A minibinder on the glutamine amidotransferase-like protein of a Saccharibacteria bacterium

The target was a type 1 glutamine amidotransferase-like domain-containing protein from Candidatus Saccharibacteria bacterium, possibly one domain of a longer chain. The binder was a helical miniprotein of 73 residues.

Target sequence: MRLYLSSAGVGNHLDKLIQIVGGGRKVLYVNNAKDFLPKNVRDEHSAEKKEEFEGYGFNFQELDLRDYFEQSNQPDLKQALTGVDLLWVGGGNTFVLRRAFRQSGLDRLLPKLLGGDELAYGGSSAGSIILTKTLRGTEKGDDPYTVPSGYGAEIIWDGLGLIDIQLAVHVDSDWFEDEAQAMIGYYENNNLKYESLRDGEVYIVNGRQREKLR
Starting design: MSLNVKKFIKKYSKKEQEILEDLWEKHIDILVELSDLSVSDFKHYAHDELDFNKEERKLFIKLFKEVKKEIKK

A model of the two together, with the target as the first chain:
Amino acid sequence: MRLYLSSAGVGNHLDKLIQIVGGGRKVLYVNNAKDFLPKNVRDEHSAEKKEEFEGYGFNFQELDLRDYFEQSNQPDLKQALTGVDLLWVGGGNTFVLRRAFRQSGLDRLLPKLLGGDELAYGGSSAGSIILTKTLRGTEKGDDPYTVPSGYGAEIIWDGLGLIDIQLAVHVDSDWFEDEAQAMIGYYENNNLKYESLRDGEVYIVNGRQREKLR
Amino acid sequence: MSLNVKKFIKKYSKKEQEILEDLWEKHIDILVELSDLSVSDFKHYAHDELDFNKEERKLFIKLFKEVKKEIKK
Repeated sequence: MRLYLSSAGVGNHLDKLIQIVGGGRKVLYVNNAKDFLPKNVRDEHSAEKKEEFEGYGFNFQELDLRDYFEQSNQPDLKQALTGVDLLWVGGGNTFVLRRAFRQSGLDRLLPKLLGGDELAYGGSSAGSIILTKTLRGTEKGDDPYTVPSGYGAEIIWDGLGLIDIQLAVHVDSDWFEDEAQAMIGYYENNNLKYESLRDGEVYIVNGRQREKLR
Repeated sequence: MSLNVKKFIKKYSKKEQEILEDLWEKHIDILVELSDLSVSDFKHYAHDELDFNKEERKLFIKLFKEVKKEIKK
């Protein structure tokens, strides 16, 4: 299993991301955590991410999970991920992202693909947190009641549980410090193991290796 | 527009009022469009989309809160 879990953006360790991906350069980008924003704002961010990743040498395409919300389309999601070298999952509202994972079926499919080492996973903020055991503690920063058009309204509190620790992102951030401290407070009060990530920092999983990079 | 930024910002320093008026002029349409978002969800928009210094960030969030209050009336 190969995971690159960032606090913000790609962070300070692009060379490590490229090493973890290996020789392939096909990236799919999931921007569904931003589906609560106006379409033009969301699409502009996708275009900026495309320019960034193409600048790194990737072949970049967006994977819009809303295209797979109909159950009849979910077998096509597995095919869309075939031959992909990196799935990059962007930040935004973690509960919106979790709903997209459930409603597309990605939450059942992705653990099998990652567990079989068929692609690498990269995420920032919400895209990192979603792989932890629980989304509880993120409520100060991410509104669990935000339901974009076409989404189911059920709040899903569980992450995918692919890592045994929680991640507190944006630690010491000028913008999100109160939200980061709320996450830490929850984890400590509930005896959950966690790592704190400042912006620029990443948490790496590579097979049996676990590493926090500054 | 029925919203009048000068009424909201009188309690701030003169320097802060100048910043708030500039933010209002440049961003009022998006502040109104996003007014149904929670403050926390709006912070995701503002963090990712706008290149603000620390002072501008604080004042922009305060401005968003005032717009939310006025629209709820």

The starting design laid its third helix across a site built from several target loops and short stretches of helix. From that helix, D41 hydrogen-bonded to target N93 and T146 while sitting close to the like-charged D143. K43 paired with target E179 and touched W175 and F176, and H44 reached G92, G141 and D142. Y45 rested on target L37 and V41. Just before the helix, the loop residues L37 and S38 met target F36 and D143. The end of helix 2 (E33 and L34) touched target P38, and K54, R57 and I61 of helix 4 lined up beside D174 and W175. The structures, and the changes in binding described below, are what a computational model predicts; none of them was observed in an experiment.

The first variant carried E18K, on helix 2, and predicted binding was essentially unchanged, so the parent sequence stayed as it was. Neither the original glutamate nor the new lysine had a steady contact with the target. Reversing the charge here probably mattered little because the position faces away from the interface.

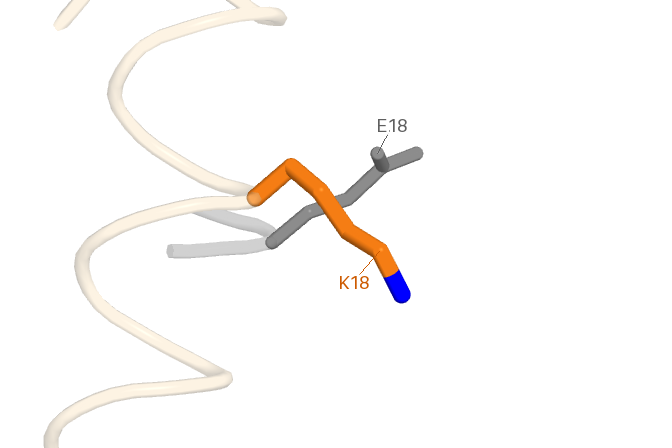
Close-up of E18K, with the old side chain in gray and the new one in orange; no target residue (these would be blue) is close enough to be drawn. Throughout, dashed lines are the polar contacts of just the one model drawn; the text follows the consensus of the predictions, so the two can differ.

The next variant combined E33I, L37Q and R57Y, and it was strongly disfavored by the calculation. In the parent sequence E33 touched target P38, L37 packed against target F36, and R57 lay along target W175. With all three changed, the model no longer placed the binder with confidence, so there were no reliable new contacts to read. The result could not be assigned to any one of the mutations, and the parent sequence was kept.

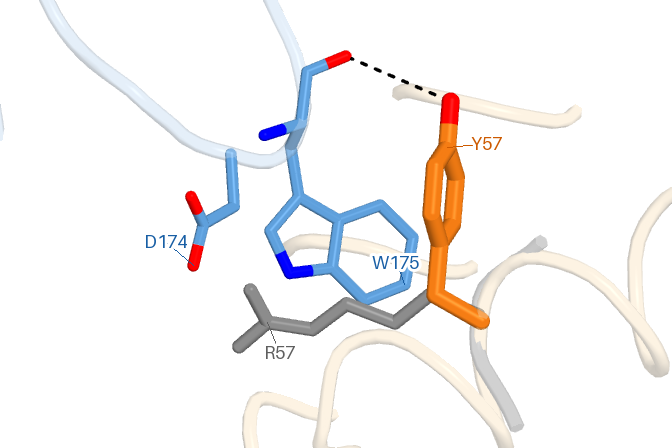
Close-up of R57Y, with target residues D174 and W175.

R57W, on helix 4, was predicted to improve binding, and it was carried forward into the parent sequence. The arginine had packed on target W175; the tryptophan packed on both W175 and D174. A likely reason is that a large aromatic side chain suits a surface dominated by another tryptophan. Nearby contacts also shifted: S38 and S40 gained hydrogen bonds to D143, the latter to its backbone, while K43 lost its contact with F176.

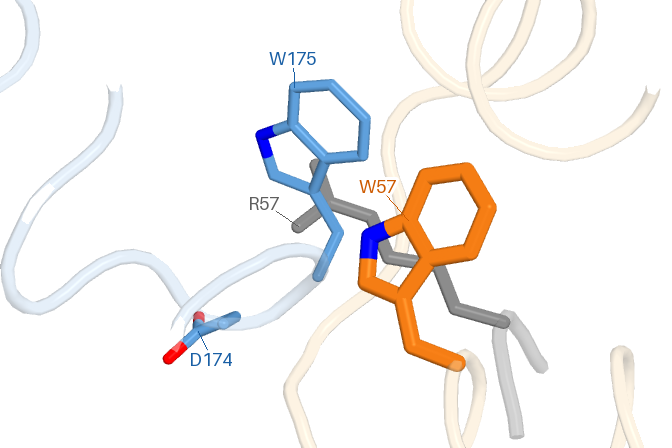
Close-up of R57W, with target residues D174 and W175.

L37Q, in the loop before helix 3, was then tried alone, and the modelled interface deteriorated sharply. The leucine had packed on target F36, whereas the glutamine made a hydrogen bond to the backbone of that same residue. The new bond evidently did not compensate, perhaps because a polar side chain is a poor partner for a phenylalanine ring. The parent sequence kept its leucine.

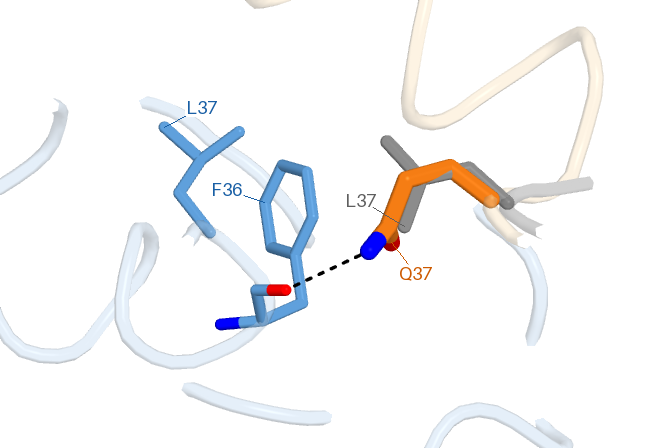
Close-up of L37Q, with target residues F36 and L37.

With E33Q, at the end of helix 2, predicted binding stayed about level. The glutamate had only grazed target P38, and the glutamine packed on it a little more fully. Proline offers no charge to pair with, which may be why losing the glutamate's charge cost nothing. The mutation was not carried forward.

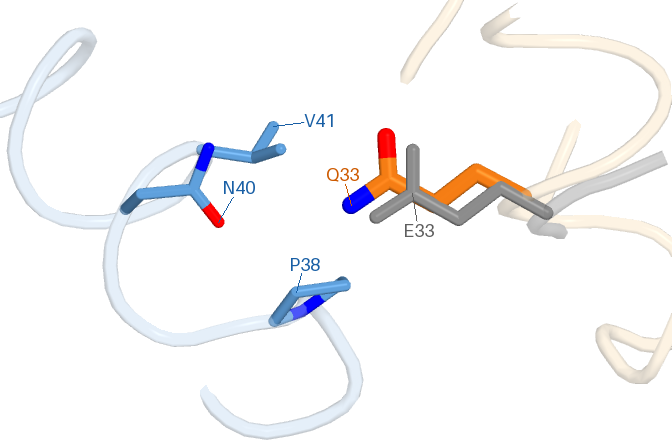
Close-up of E33Q, with target residues P38, N40 and V41.

A variant with S38P, E49K and K72N was predicted to bind more weakly. Proline at 38 still packed on target D143 but lost the serine's hydrogen bond to it. On helix 3, E49 had bonded to target H45 while lying near the like-charged E48, and K49 formed a salt bridge with E48 instead. Position 72 had no steady contact before or after. The lost serine bond may have contributed, but the three mutations were not separated, and the parent sequence stood.

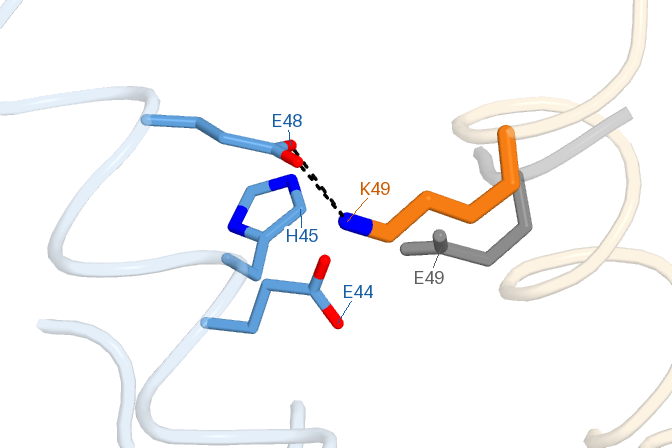
Close-up of E49K, with target residues E44, H45 and E48.

L37G impaired predicted binding by a large margin. Glycine has no side chain to fill the place of the leucine, and the contact with target F36 disappeared. S40 and E49 picked up contacts with target G141 and V41, but W57 no longer touched D174. The loss of nonpolar bulk against F36 is the probable cause, and L37 was retained.

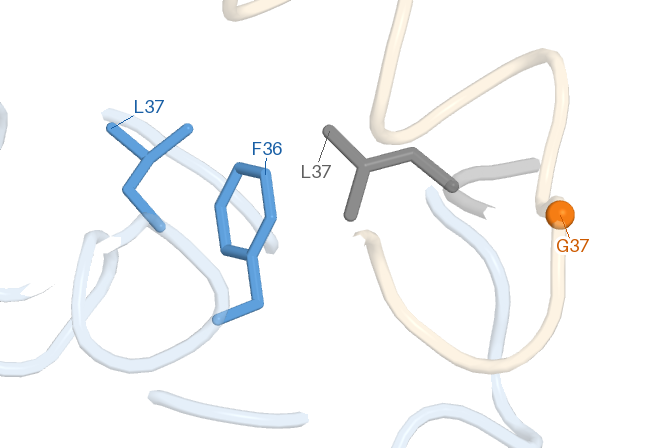
Close-up of L37G, with target residues F36 and L37.

Y45P, in the middle of helix 3, was heavily disfavored by the calculation. The tyrosine had packed on target L37 and V41; with proline in its place, the model had no reliable placement for the binder. Proline tends to break helices, and this helix carried most of the interface, so damage to the fold is a reasonable suspicion. The parent sequence was unchanged.

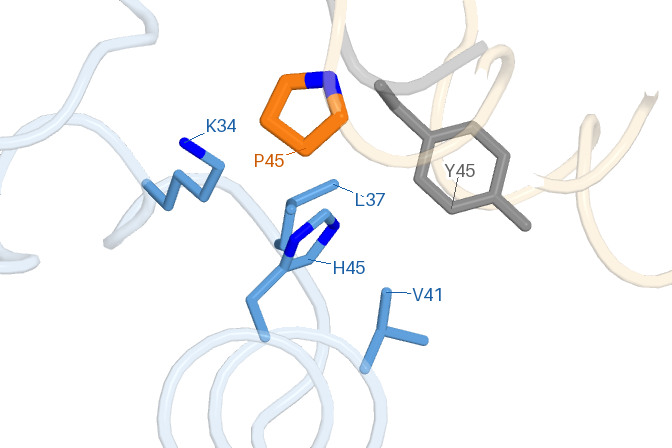
Close-up of Y45P, with the variant laid onto the earlier design's pose and target residues K34, L37, V41 and H45.

S40A, D41V and K54F were made together, and predicted binding was much weaker. S40 had hydrogen-bonded to the backbone of target D143, D41 had bonded to N93 and T146, and K54 had packed on D174. All three replacements were nonpolar and could not make side-chain hydrogen bonds, which may explain part of the loss. The binder's placement became uncertain, however, and the separate contributions remained unknown. None of the three was kept.

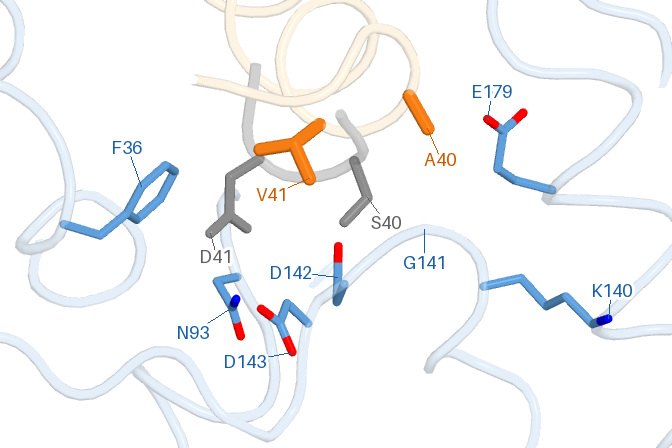
Close-up of D41V and S40A, with target residues F36, N93, K140, G141, D142, D143 and E179.

E33R left predicted binding roughly where it was. The glutamate's slight contact with target P38 vanished, and the arginine found no steady partner. So little had been at stake here that even a reversal of charge was tolerated, presumably because the position lies at the margin of the site. The parent sequence kept E33.

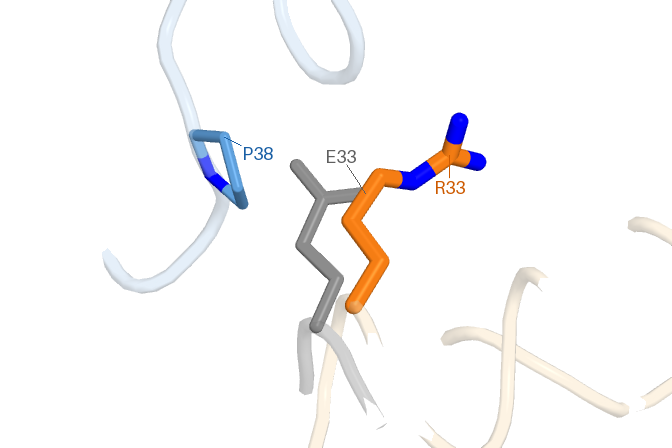
Close-up of E33R, with target residue P38.

W57F, on helix 4, weakened predicted binding. Phenylalanine still packed on target W175 but lost the contact with D174, and K43 no longer packed on W175. H44 and H47 gained contacts with G92 and F176, without making up the difference. The smaller ring probably covered less of the surface, and the tryptophan stayed.

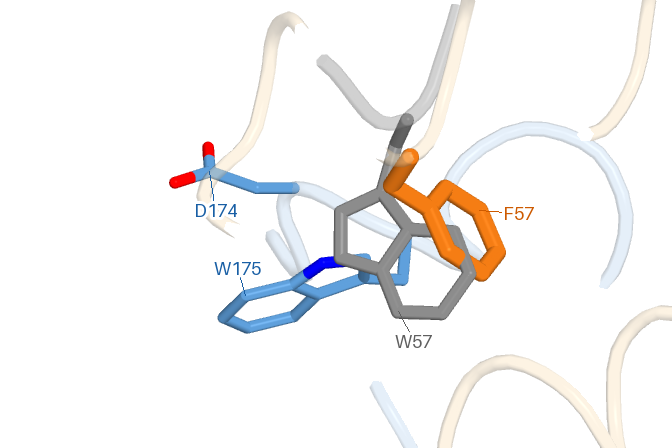
Close-up of W57F, with target residues D174 and W175.

D41N, Y45H and E49K, all on helix 3, came as a set, and predicted binding was stronger; all three entered the parent sequence. N41 kept the hydrogen bonds to target N93 and T146 without the negative charge that had sat near D143. H45 still packed on target L37 and now also bonded to target H45, while K49 formed salt bridges with E44 and E48. Less repulsion and better charge pairing with an acidic patch are plausible reasons, though the set does not show which mutation mattered.

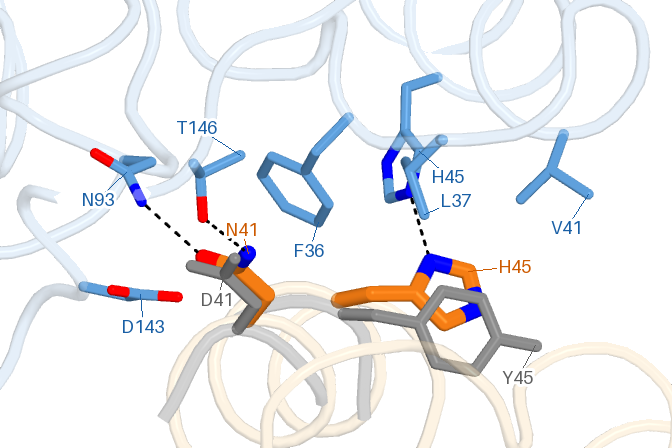
Close-up of D41N and Y45H, with target residues F36, L37, V41, H45, N93, D143 and T146.

Next came E33Q, H45F and W57F together, and the modelled interface deteriorated. Q33 made only glancing contacts, as E33 had. F45 packed on target L37 and V41 but gave up the histidine's hydrogen bond to target H45, and F57 again lost D174. Both losses could have contributed, and this variant did not divide the blame. The parent sequence was retained.

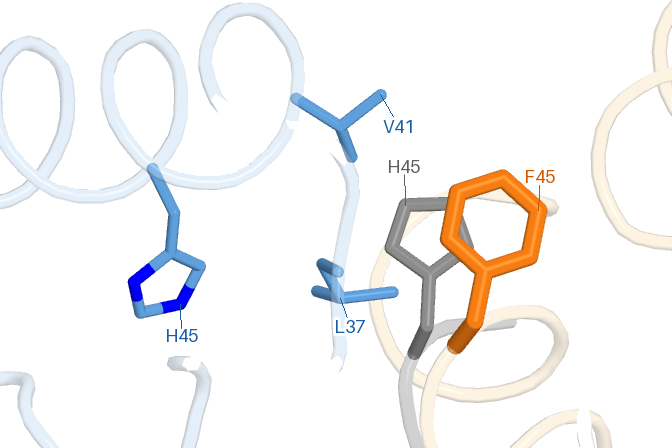
Close-up of H45F, with target residues L37, V41 and H45.

A variant with H44Y, H47N and N53H was predicted to bind less well. H44 had hydrogen-bonded to target D142 and to the backbone of G141; Y44 bonded to the backbone of G92 instead and reached G91 and S125. N47 kept its predecessor's contacts with W175, and position 53 still only brushed D174. The salt bridge from D48 to target K34 was also lost. The exchange of bonds at 44 may have been unfavorable, but the mutations were not tested apart, and none was adopted.

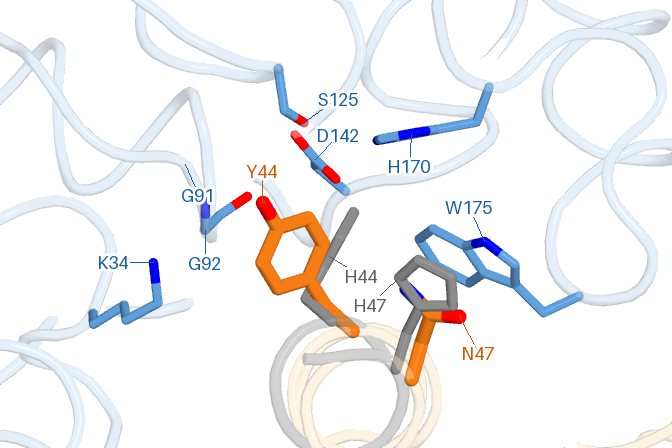
Close-up of H44Y and H47N, with target residues K34, G91, G92, S125, D142, H170 and W175.

W57F was repeated alone on the updated parent sequence, and this time it was strongly disfavored. The contact with target D174 was lost once more, along with K43's packing on W175 and two of H44's contacts, those with G141 and D142. As before, the smaller aromatic ring seems to have been an inadequate substitute, and W57 remained.

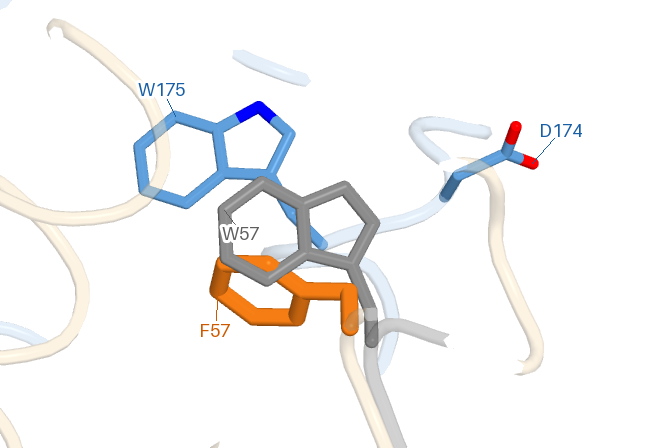
Close-up of W57F in the updated parent sequence, with target residues D174 and W175.

K43E, on helix 3, gave weaker predicted binding. The lysine had formed a salt bridge with target E179 and a hydrogen bond to the backbone of W175. The glutamate still packed on W175 but lost both of those interactions and placed a negative charge near E179. Repulsion in place of attraction is the likely explanation, and K43 was kept.

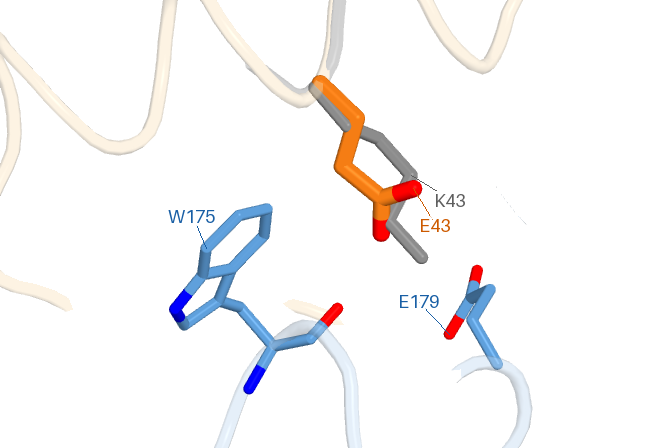
Close-up of K43E, with target residues W175 and E179.

D36G, in the loop between helices 2 and 3, improved predicted binding and was carried forward. Neither residue had a steady contact with the target, and the only recorded change was the loss of the hydrogen bond from H47 to W175. The contacts therefore do not explain the gain.

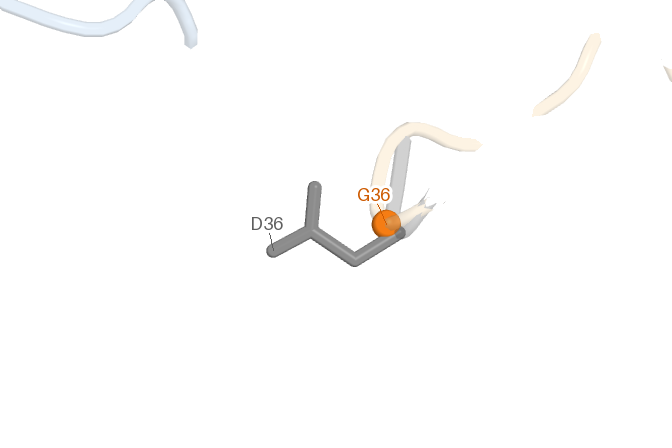
Close-up of D36G; no target residue is close enough to be drawn.

That last variant was the best of the series, with much stronger predicted binding than the starting design. It carried D36G, D41N, Y45H, E49K and R57W.

Final design: MSLNVKKFIKKYSKKEQEILEDLWEKHIDILVELSGLSVSNFKHHAHDKLDFNKEEWKLFIKLFKEVKKEIKK

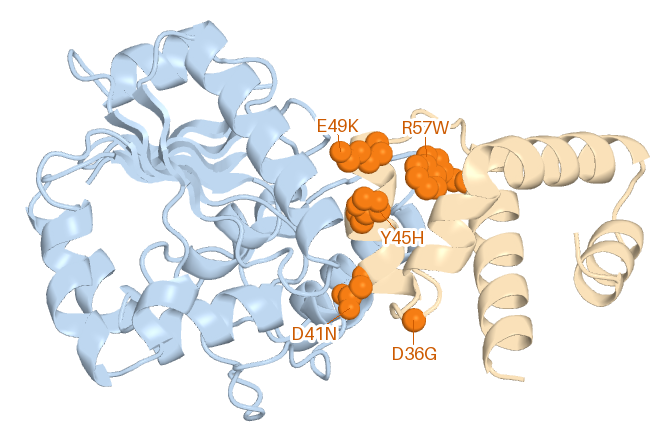
The whole final complex, with the target in pale blue, the binder in pale orange and the side chains that differ from the start as orange spheres.

Taken together, the predictions favor a binder that meets this target with a nonpolar loop residue, a polar and positively charged helix 3, and a large aromatic on helix 4. Position 37 needs nonpolar bulk against target F36; glutamine and glycine each failed there on their own. Position 57 favors tryptophan beside W175 and D174, over both arginine and phenylalanine. Position 43 calls for a positive charge facing E179, and a negative one should be avoided. At 41, 45 and 49, asparagine, histidine and lysine worked as a group, so their individual worth is unsettled, but proline at 45 should be avoided. Keeping hydrogen-bonding side chains at 38, 40 and 44 looks prudent, although changes there were only tried in combination. Position 33 is tolerant, at least of glutamine and arginine, and glycine at 36 helps for reasons the contacts do not reveal.